Mutating a nanobody against a Sinorhizobium DUF3562 protein

The target is a DUF3562 domain-containing protein from the Sinorhizobium/Ensifer group: MEIETPIALHDADMLSVVFEELLQDYQTSRDSAVAEGILTRLIFTYDLGVRDPVLLKMLTVPFLRQRLSGTQ

The starting nanobody, numbered sequentially along its chain: QVQLVESGGGLVQAGGSLRLSCAASGRTSSIYMMGWFRQAPGKERDIVAAILTSNGLIYYADSVKGRFTISRDNAKNTVYLQMNSLKPEDTAVYYCNALKQERNSNIPSNSWGQGTQVTVSS

All structures and binding outcomes here are computed predictions, not measurements.

The first round mutates the nanobody's arginine 103 to serine, at a CDR3 position with no steady hold on the target. The mutation is predicted to be neutral. Serine makes no lasting contact either, and the starting design remains the current lead.

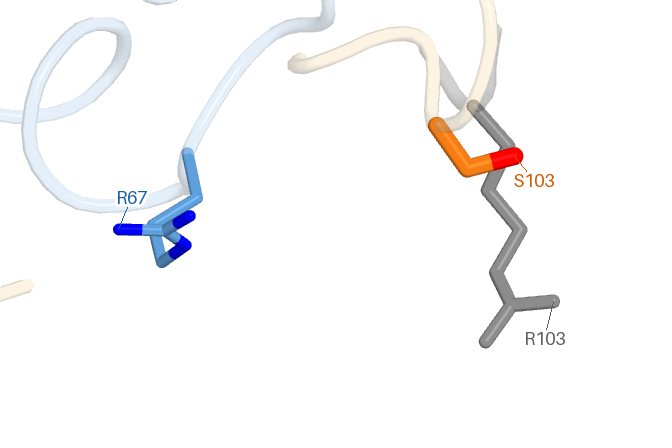
Arginine 103 to serine near target Arg67, with the old side chain in gray, the new one in orange and the target in blue. These views use one predicted model apiece and draw its polar contacts as dashes; the text counts only contacts that most of the models share.

Round two combines tyrosine 32 to isoleucine, proline 108 to isoleucine and asparagine 110 to aspartate. Tyr32, in CDR1, rests on the target's Phe63, while in CDR3 Pro108 touches Phe44 and Phe63, and Asn110 touches Phe44. Predicted affinity is far lower. No reliable pose emerges, and the blame cannot be divided among the mutations.

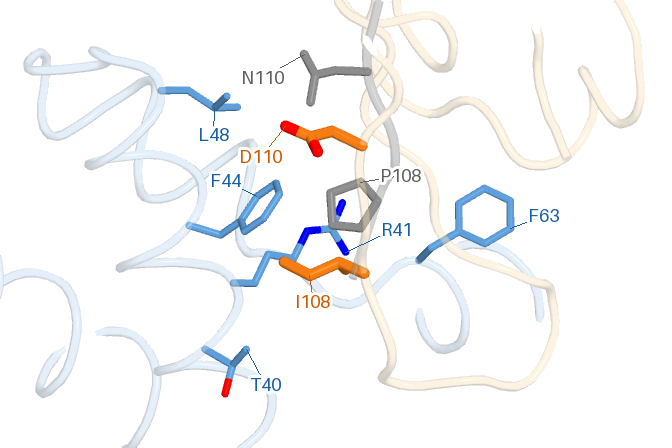
Proline 108 to isoleucine and asparagine 110 to aspartate, with target Arg41, Phe44 and Phe63.

Round three changes only asparagine 110 to threonine, beside the target's Phe44. This is predicted to improve binding, and it becomes the current lead. Threonine keeps that contact, although the nanobody's Leu57 slips off target Met58. Threonine's methyl group may suit an aromatic neighbor better than a polar amide does.

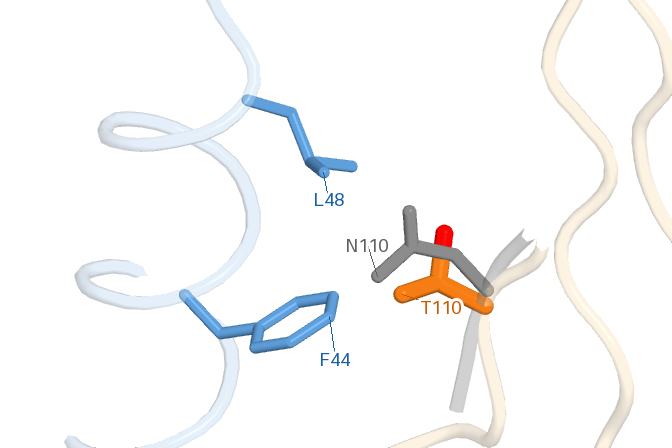
Asparagine 110 to threonine, with target Phe44 and Leu48.

Next come arginine 103 to tyrosine, serine 105 to glycine and isoleucine 107 to proline, all in CDR3. In the current lead, Arg103's backbone hydrogen-bonds to target Gln66, Ser105 grazes Arg41 and Phe63, and Ile107 lies against Thr40 and Phe44. The result is a large predicted loss, with no dependable pose. Glycine and proline both alter backbone preferences, so the loop may be reshaped, though no single cause is isolated.

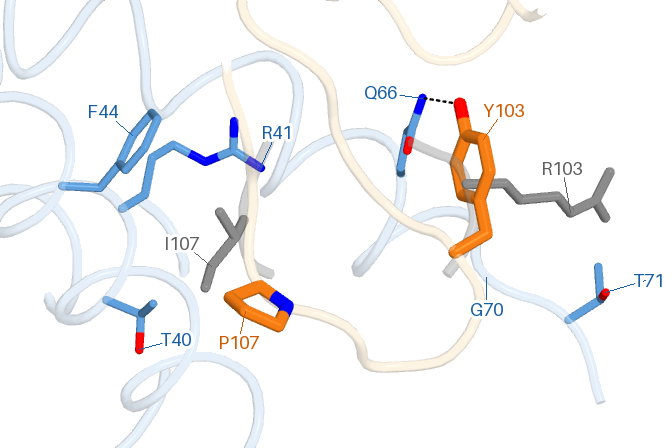
Isoleucine 107 to proline and arginine 103 to tyrosine, with target Thr40, Phe44 and Gln66.

Round five makes tyrosine 32 to asparagine, tyrosine 59 to phenylalanine and proline 108 to tyrosine. Tyr32 now hydrogen-bonds to the target's Arg41 and leans on Leu59 and Pro62. The nanobody's Tyr59, in CDR2, covers target Asp52 and Leu55, and Pro108 meets Arg41 and Phe44. The set is predicted to be strongly deleterious. Without a trustworthy pose, it is unclear which change matters most.

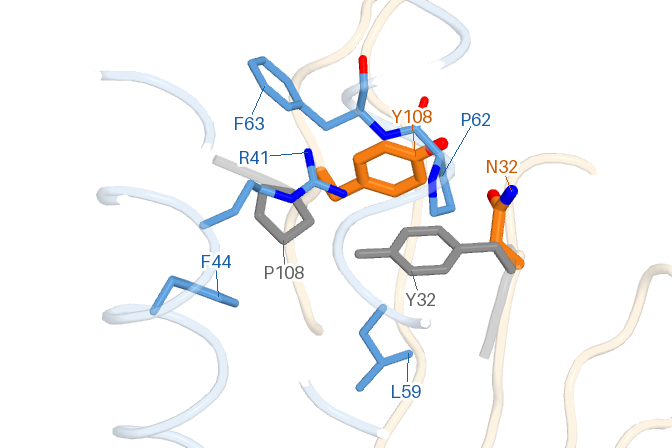
Proline 108 to tyrosine and tyrosine 32 to asparagine, overlaid on the earlier pose, with target Arg41, Phe44 and Leu59.

Round six takes glutamate 102 to tyrosine, at a CDR3 position that only brushes target Gln66. Predicted affinity is lower. Tyrosine finds no stable partner, and contacts shift elsewhere. The nanobody's Leu57, Leu99 and Gln101 gain packing, while its framework Phe37 leaves target Gly49 and Val50, and its Arg45 loses a hydrogen bond to the Leu48 backbone. The cost may be indirect, through a looser framework grip.

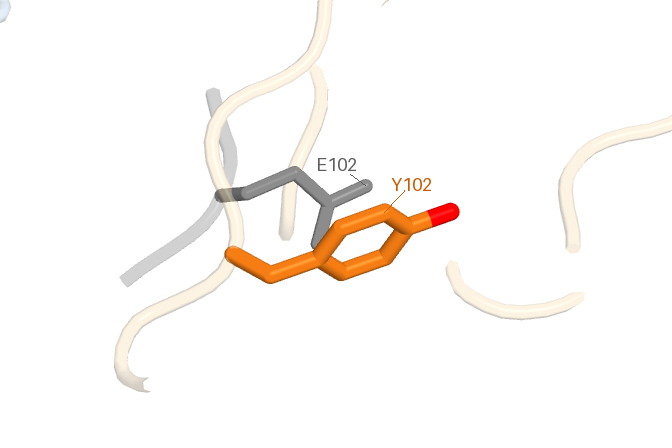
Glutamate 102 to tyrosine, with no target residue close enough to be drawn.

Round seven tries arginine 103 to lysine, where the backbone bonds to the target's Gln66. Predicted binding is essentially unchanged, and the current lead stays. Lysine only skims Gln66. Together with the serine result, this suggests that the arginine side chain contributes little.

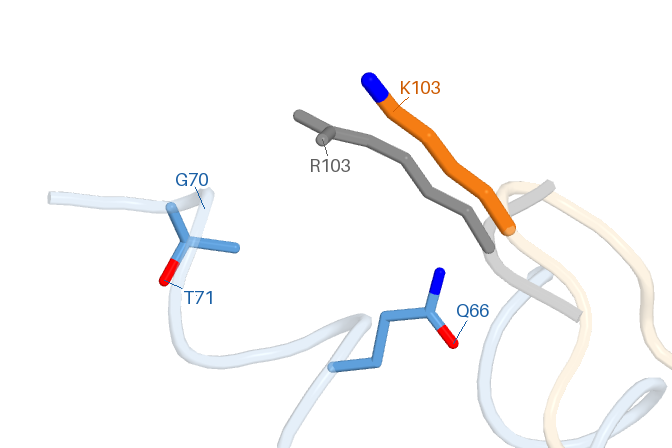
Arginine 103 to lysine, with target Gln66, Gly70 and Thr71.

Round eight brings tyrosine 32 to histidine, tyrosine 59 to glutamine and asparagine 106 to histidine. On the target, Tyr32 touches Arg41, Leu59 and Pro62, Tyr59 touches Asp52 and Leu55, and Asn106 of CDR3 sits against Gly37 and Thr40. The combination is predicted to impair binding severely. The variant cannot be placed with confidence. Losing both tyrosines is a plausible cause, but histidine at 106 could also contribute.

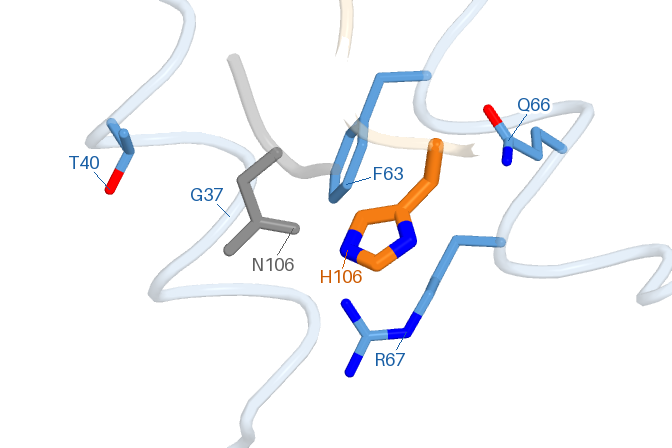
Asparagine 106 to histidine, overlaid on the earlier pose, with target Gly37, Thr40 and Phe63.

In round nine the mutation is leucine 52 to alanine, in CDR2, where leucine nestles against the target's Met58 and Leu59. A large predicted loss follows, and the pose becomes uncertain. Alanine is probably too short to reach these greasy side chains, leaving a gap in the hydrophobic packing.

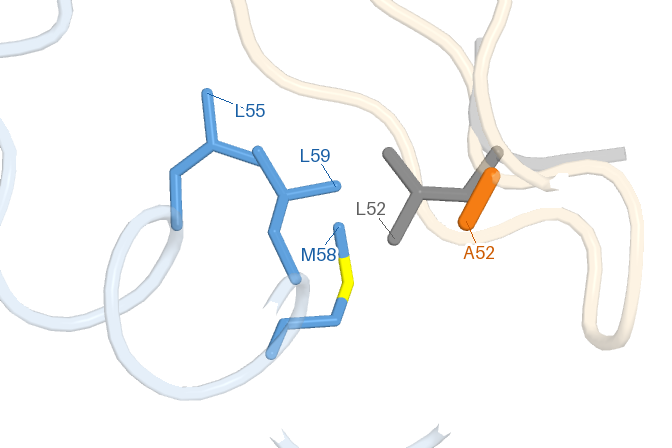
Leucine 52 to alanine, with target Leu55, Met58 and Leu59.

Round ten changes tyrosine 59 to arginine, replacing the ring that lies over target Asp52 and Leu55. Predicted affinity is much lower. Arginine contacts Leu55 and Met58 without pairing with Asp52, and the nanobody's Leu52 loses target Leu59. A flexible, charged chain seems a poor substitute for a flat ring on this partly hydrophobic surface.

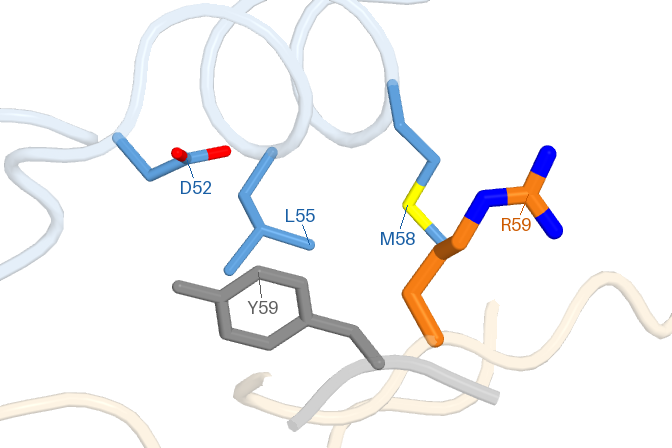
Tyrosine 59 to arginine, with target Asp52, Leu55 and Met58.

Round eleven tests tyrosine 32 to arginine, at the position that bonds to the target's Arg41 and packs against Leu59 and Pro62. This is predicted to be highly deleterious. No convincing pose is found, but the mutation likely gives up the ring's packing and puts a positive charge beside Arg41.

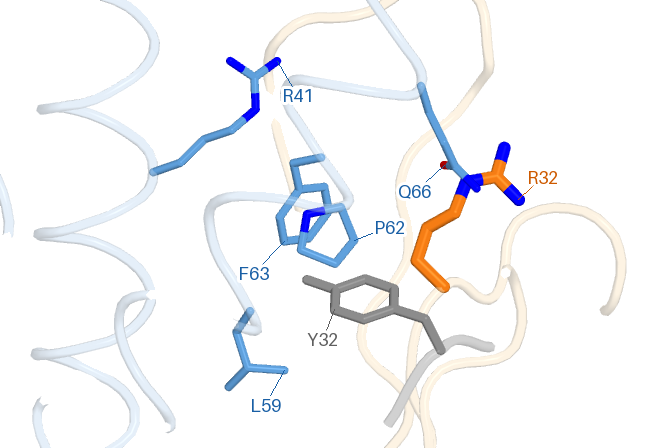
Tyrosine 32 to arginine, with target Arg41, Leu59 and Pro62.

Round twelve swaps glutamine 101 to glutamate in CDR3. The glutamine hydrogen-bonds to target Arg41 and Gln66 and also rests against the latter. The outcome is a predicted gain, and the mutation joins Thr110 in the current lead. Glutamate forms a salt bridge with Arg41 and a hydrogen bond to the Phe63 backbone. Adding a complementary charge with almost no change in shape probably explains the benefit.

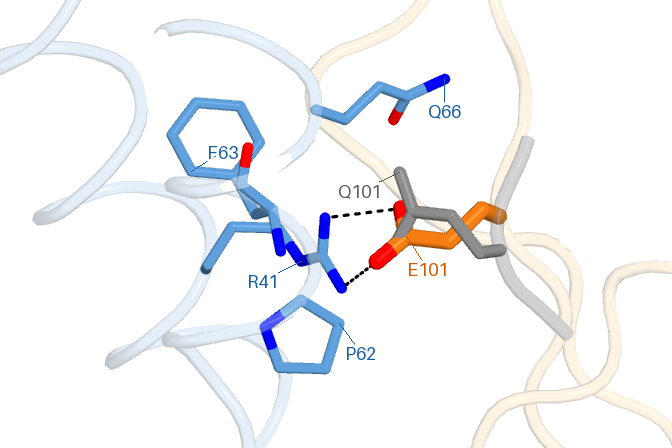
Glutamine 101 to glutamate, with target Arg41, Phe63 and Gln66.

Round thirteen is isoleucine 107 to leucine, against the target's Thr40 and Phe44. The swap is predicted to be neutral and is not carried forward. Leucine keeps both contacts and also reaches target Met1, so either branched hydrophobic side chain appears to serve.

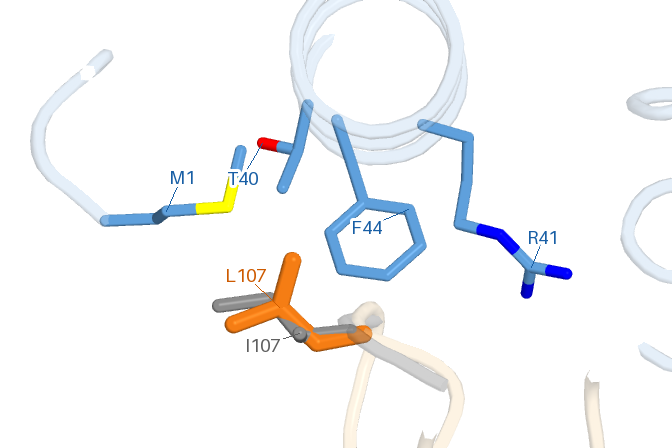
Isoleucine 107 to leucine, with target Met1, Thr40 and Phe44.

Round fourteen groups tyrosine 32 to valine, tyrosine 59 to arginine and arginine 103 to tyrosine. Tyr32 holds target Arg41, Leu59 and Pro62, Tyr59 covers Asp52 and Leu55, and Arg103 lightly touches Gln66 and Arg67. Predicted affinity falls sharply. Val32 hardly reaches Pro62, Tyr103 has no steady contact, and Glu101 loses its bond to the Phe63 backbone. This time Arg59 does form a salt bridge with Asp52, alongside packing on Val54 and Leu55. An attractive new contact evidently need not make up for what a variant gives away.

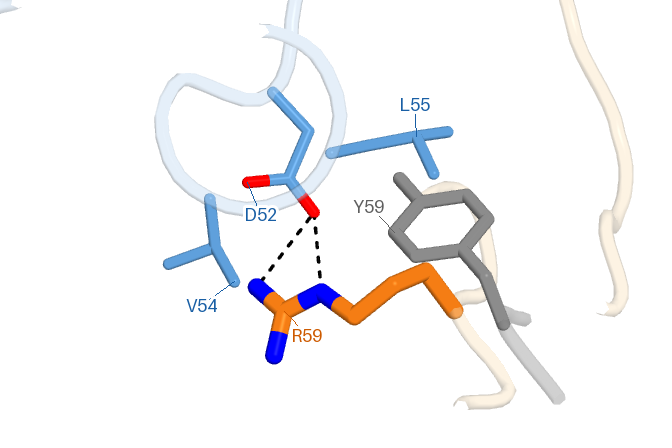
Tyrosine 59 to arginine, with target Asp52, Val54 and Leu55.

Round fifteen turns leucine 99 to phenylalanine, at a CDR3 position touching the target's Phe44 and Leu48. It is predicted to impair binding greatly. The ring keeps Leu48 but trades Phe44 for Leu59. The nanobody's Phe37 also loses target Leu48 and Gly49, and Arg45 loses its bond to the Asp47 backbone. The extra bulk may pry the framework away.

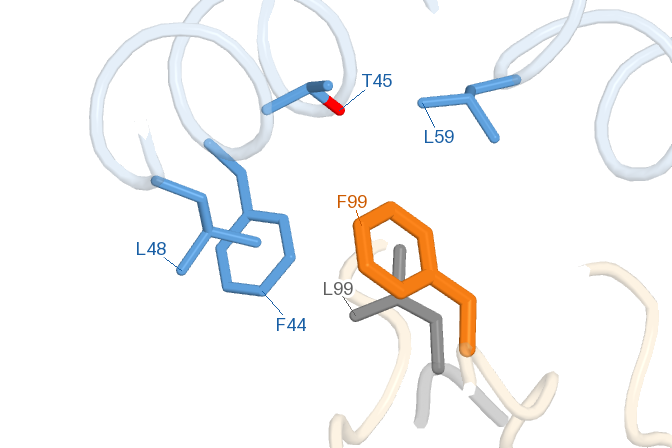
Leucine 99 to phenylalanine, with target Phe44, Leu48 and Leu59.

Round sixteen combines threonine 28 to isoleucine in CDR1, isoleucine 58 to leucine in CDR2 and asparagine 106 to proline. The first two positions have no steady target contact. Asn106 packs against target Gly37, Thr40 and Phe63, and hydrogen-bonds to Arg67 and, through its backbone, to Arg41. The trio is predicted to be beneficial and becomes the current lead. Ile28 and Leu58 stay off the target, and Pro106 keeps all of asparagine's partners except Arg67. Elsewhere, Tyr32 adds packing on Arg41 and the Arg103 backbone bonds to Gln66, while Leu99 and Thr110 leave Phe44 and Pro108 leaves Arg41. Proline may stiffen the loop in a useful shape, but none of these mutations can be credited alone.

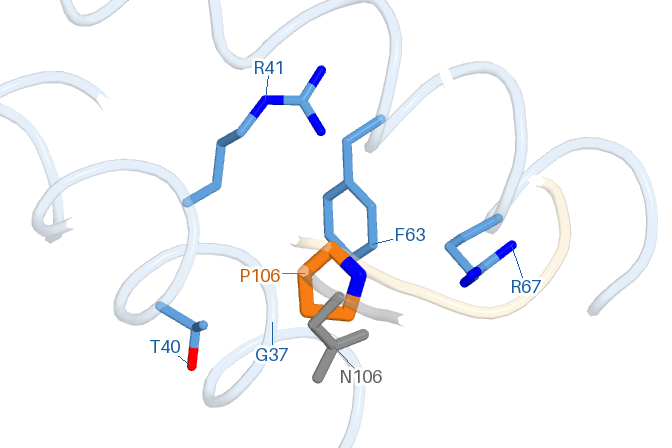
Asparagine 106 to proline, with target Gly37, Thr40, Arg41 and Phe63.

The best design therefore carries Ile28, Leu58, Glu101, Pro106 and Thr110. Its modelled interface is confident, and its predicted affinity is far higher than the start's.

Its sequence is: QVQLVESGGGLVQAGGSLRLSCAASGRISSIYMMGWFRQAPGKERDIVAAILTSNGLLYYADSVKGRFTISRDNAKNTVYLQMNSLKPEDTAVYYCNALKEERNSPIPSTSWGQGTQVTVSS

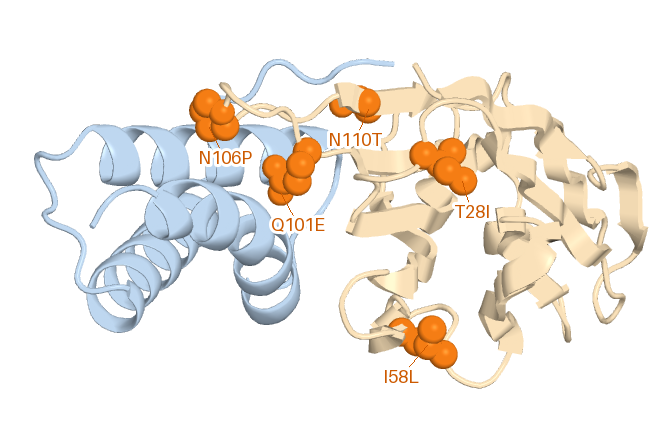
The final complex, with the target in pale blue, the nanobody in pale orange and the mutated side chains as orange spheres.

Against this target, the predictions favor closely fitted hydrophobic packing with a well-placed negative charge. The target's Arg41 is best served by glutamate at nanobody position 101 and tyrosine at 32. Its helical patch of Leu55, Met58 and Leu59 suits leucine at 52 and tyrosine at 59. Around target Thr40, Phe44 and Leu48, the favored side chains are leucine at 99, isoleucine or leucine at 107 and threonine at 110, with prolines at 106 and 108 in the best design. The framework's Phe37, Glu44, Arg45 and Ile47 hold the target from Leu48 to Arg51 and, though never mutated, look worth preserving. Position 103 tolerates serine or lysine. The predictions argue against arginine at 32 or 59, shrinking Leu52 to alanine, and introducing an aromatic ring at 99 or 102.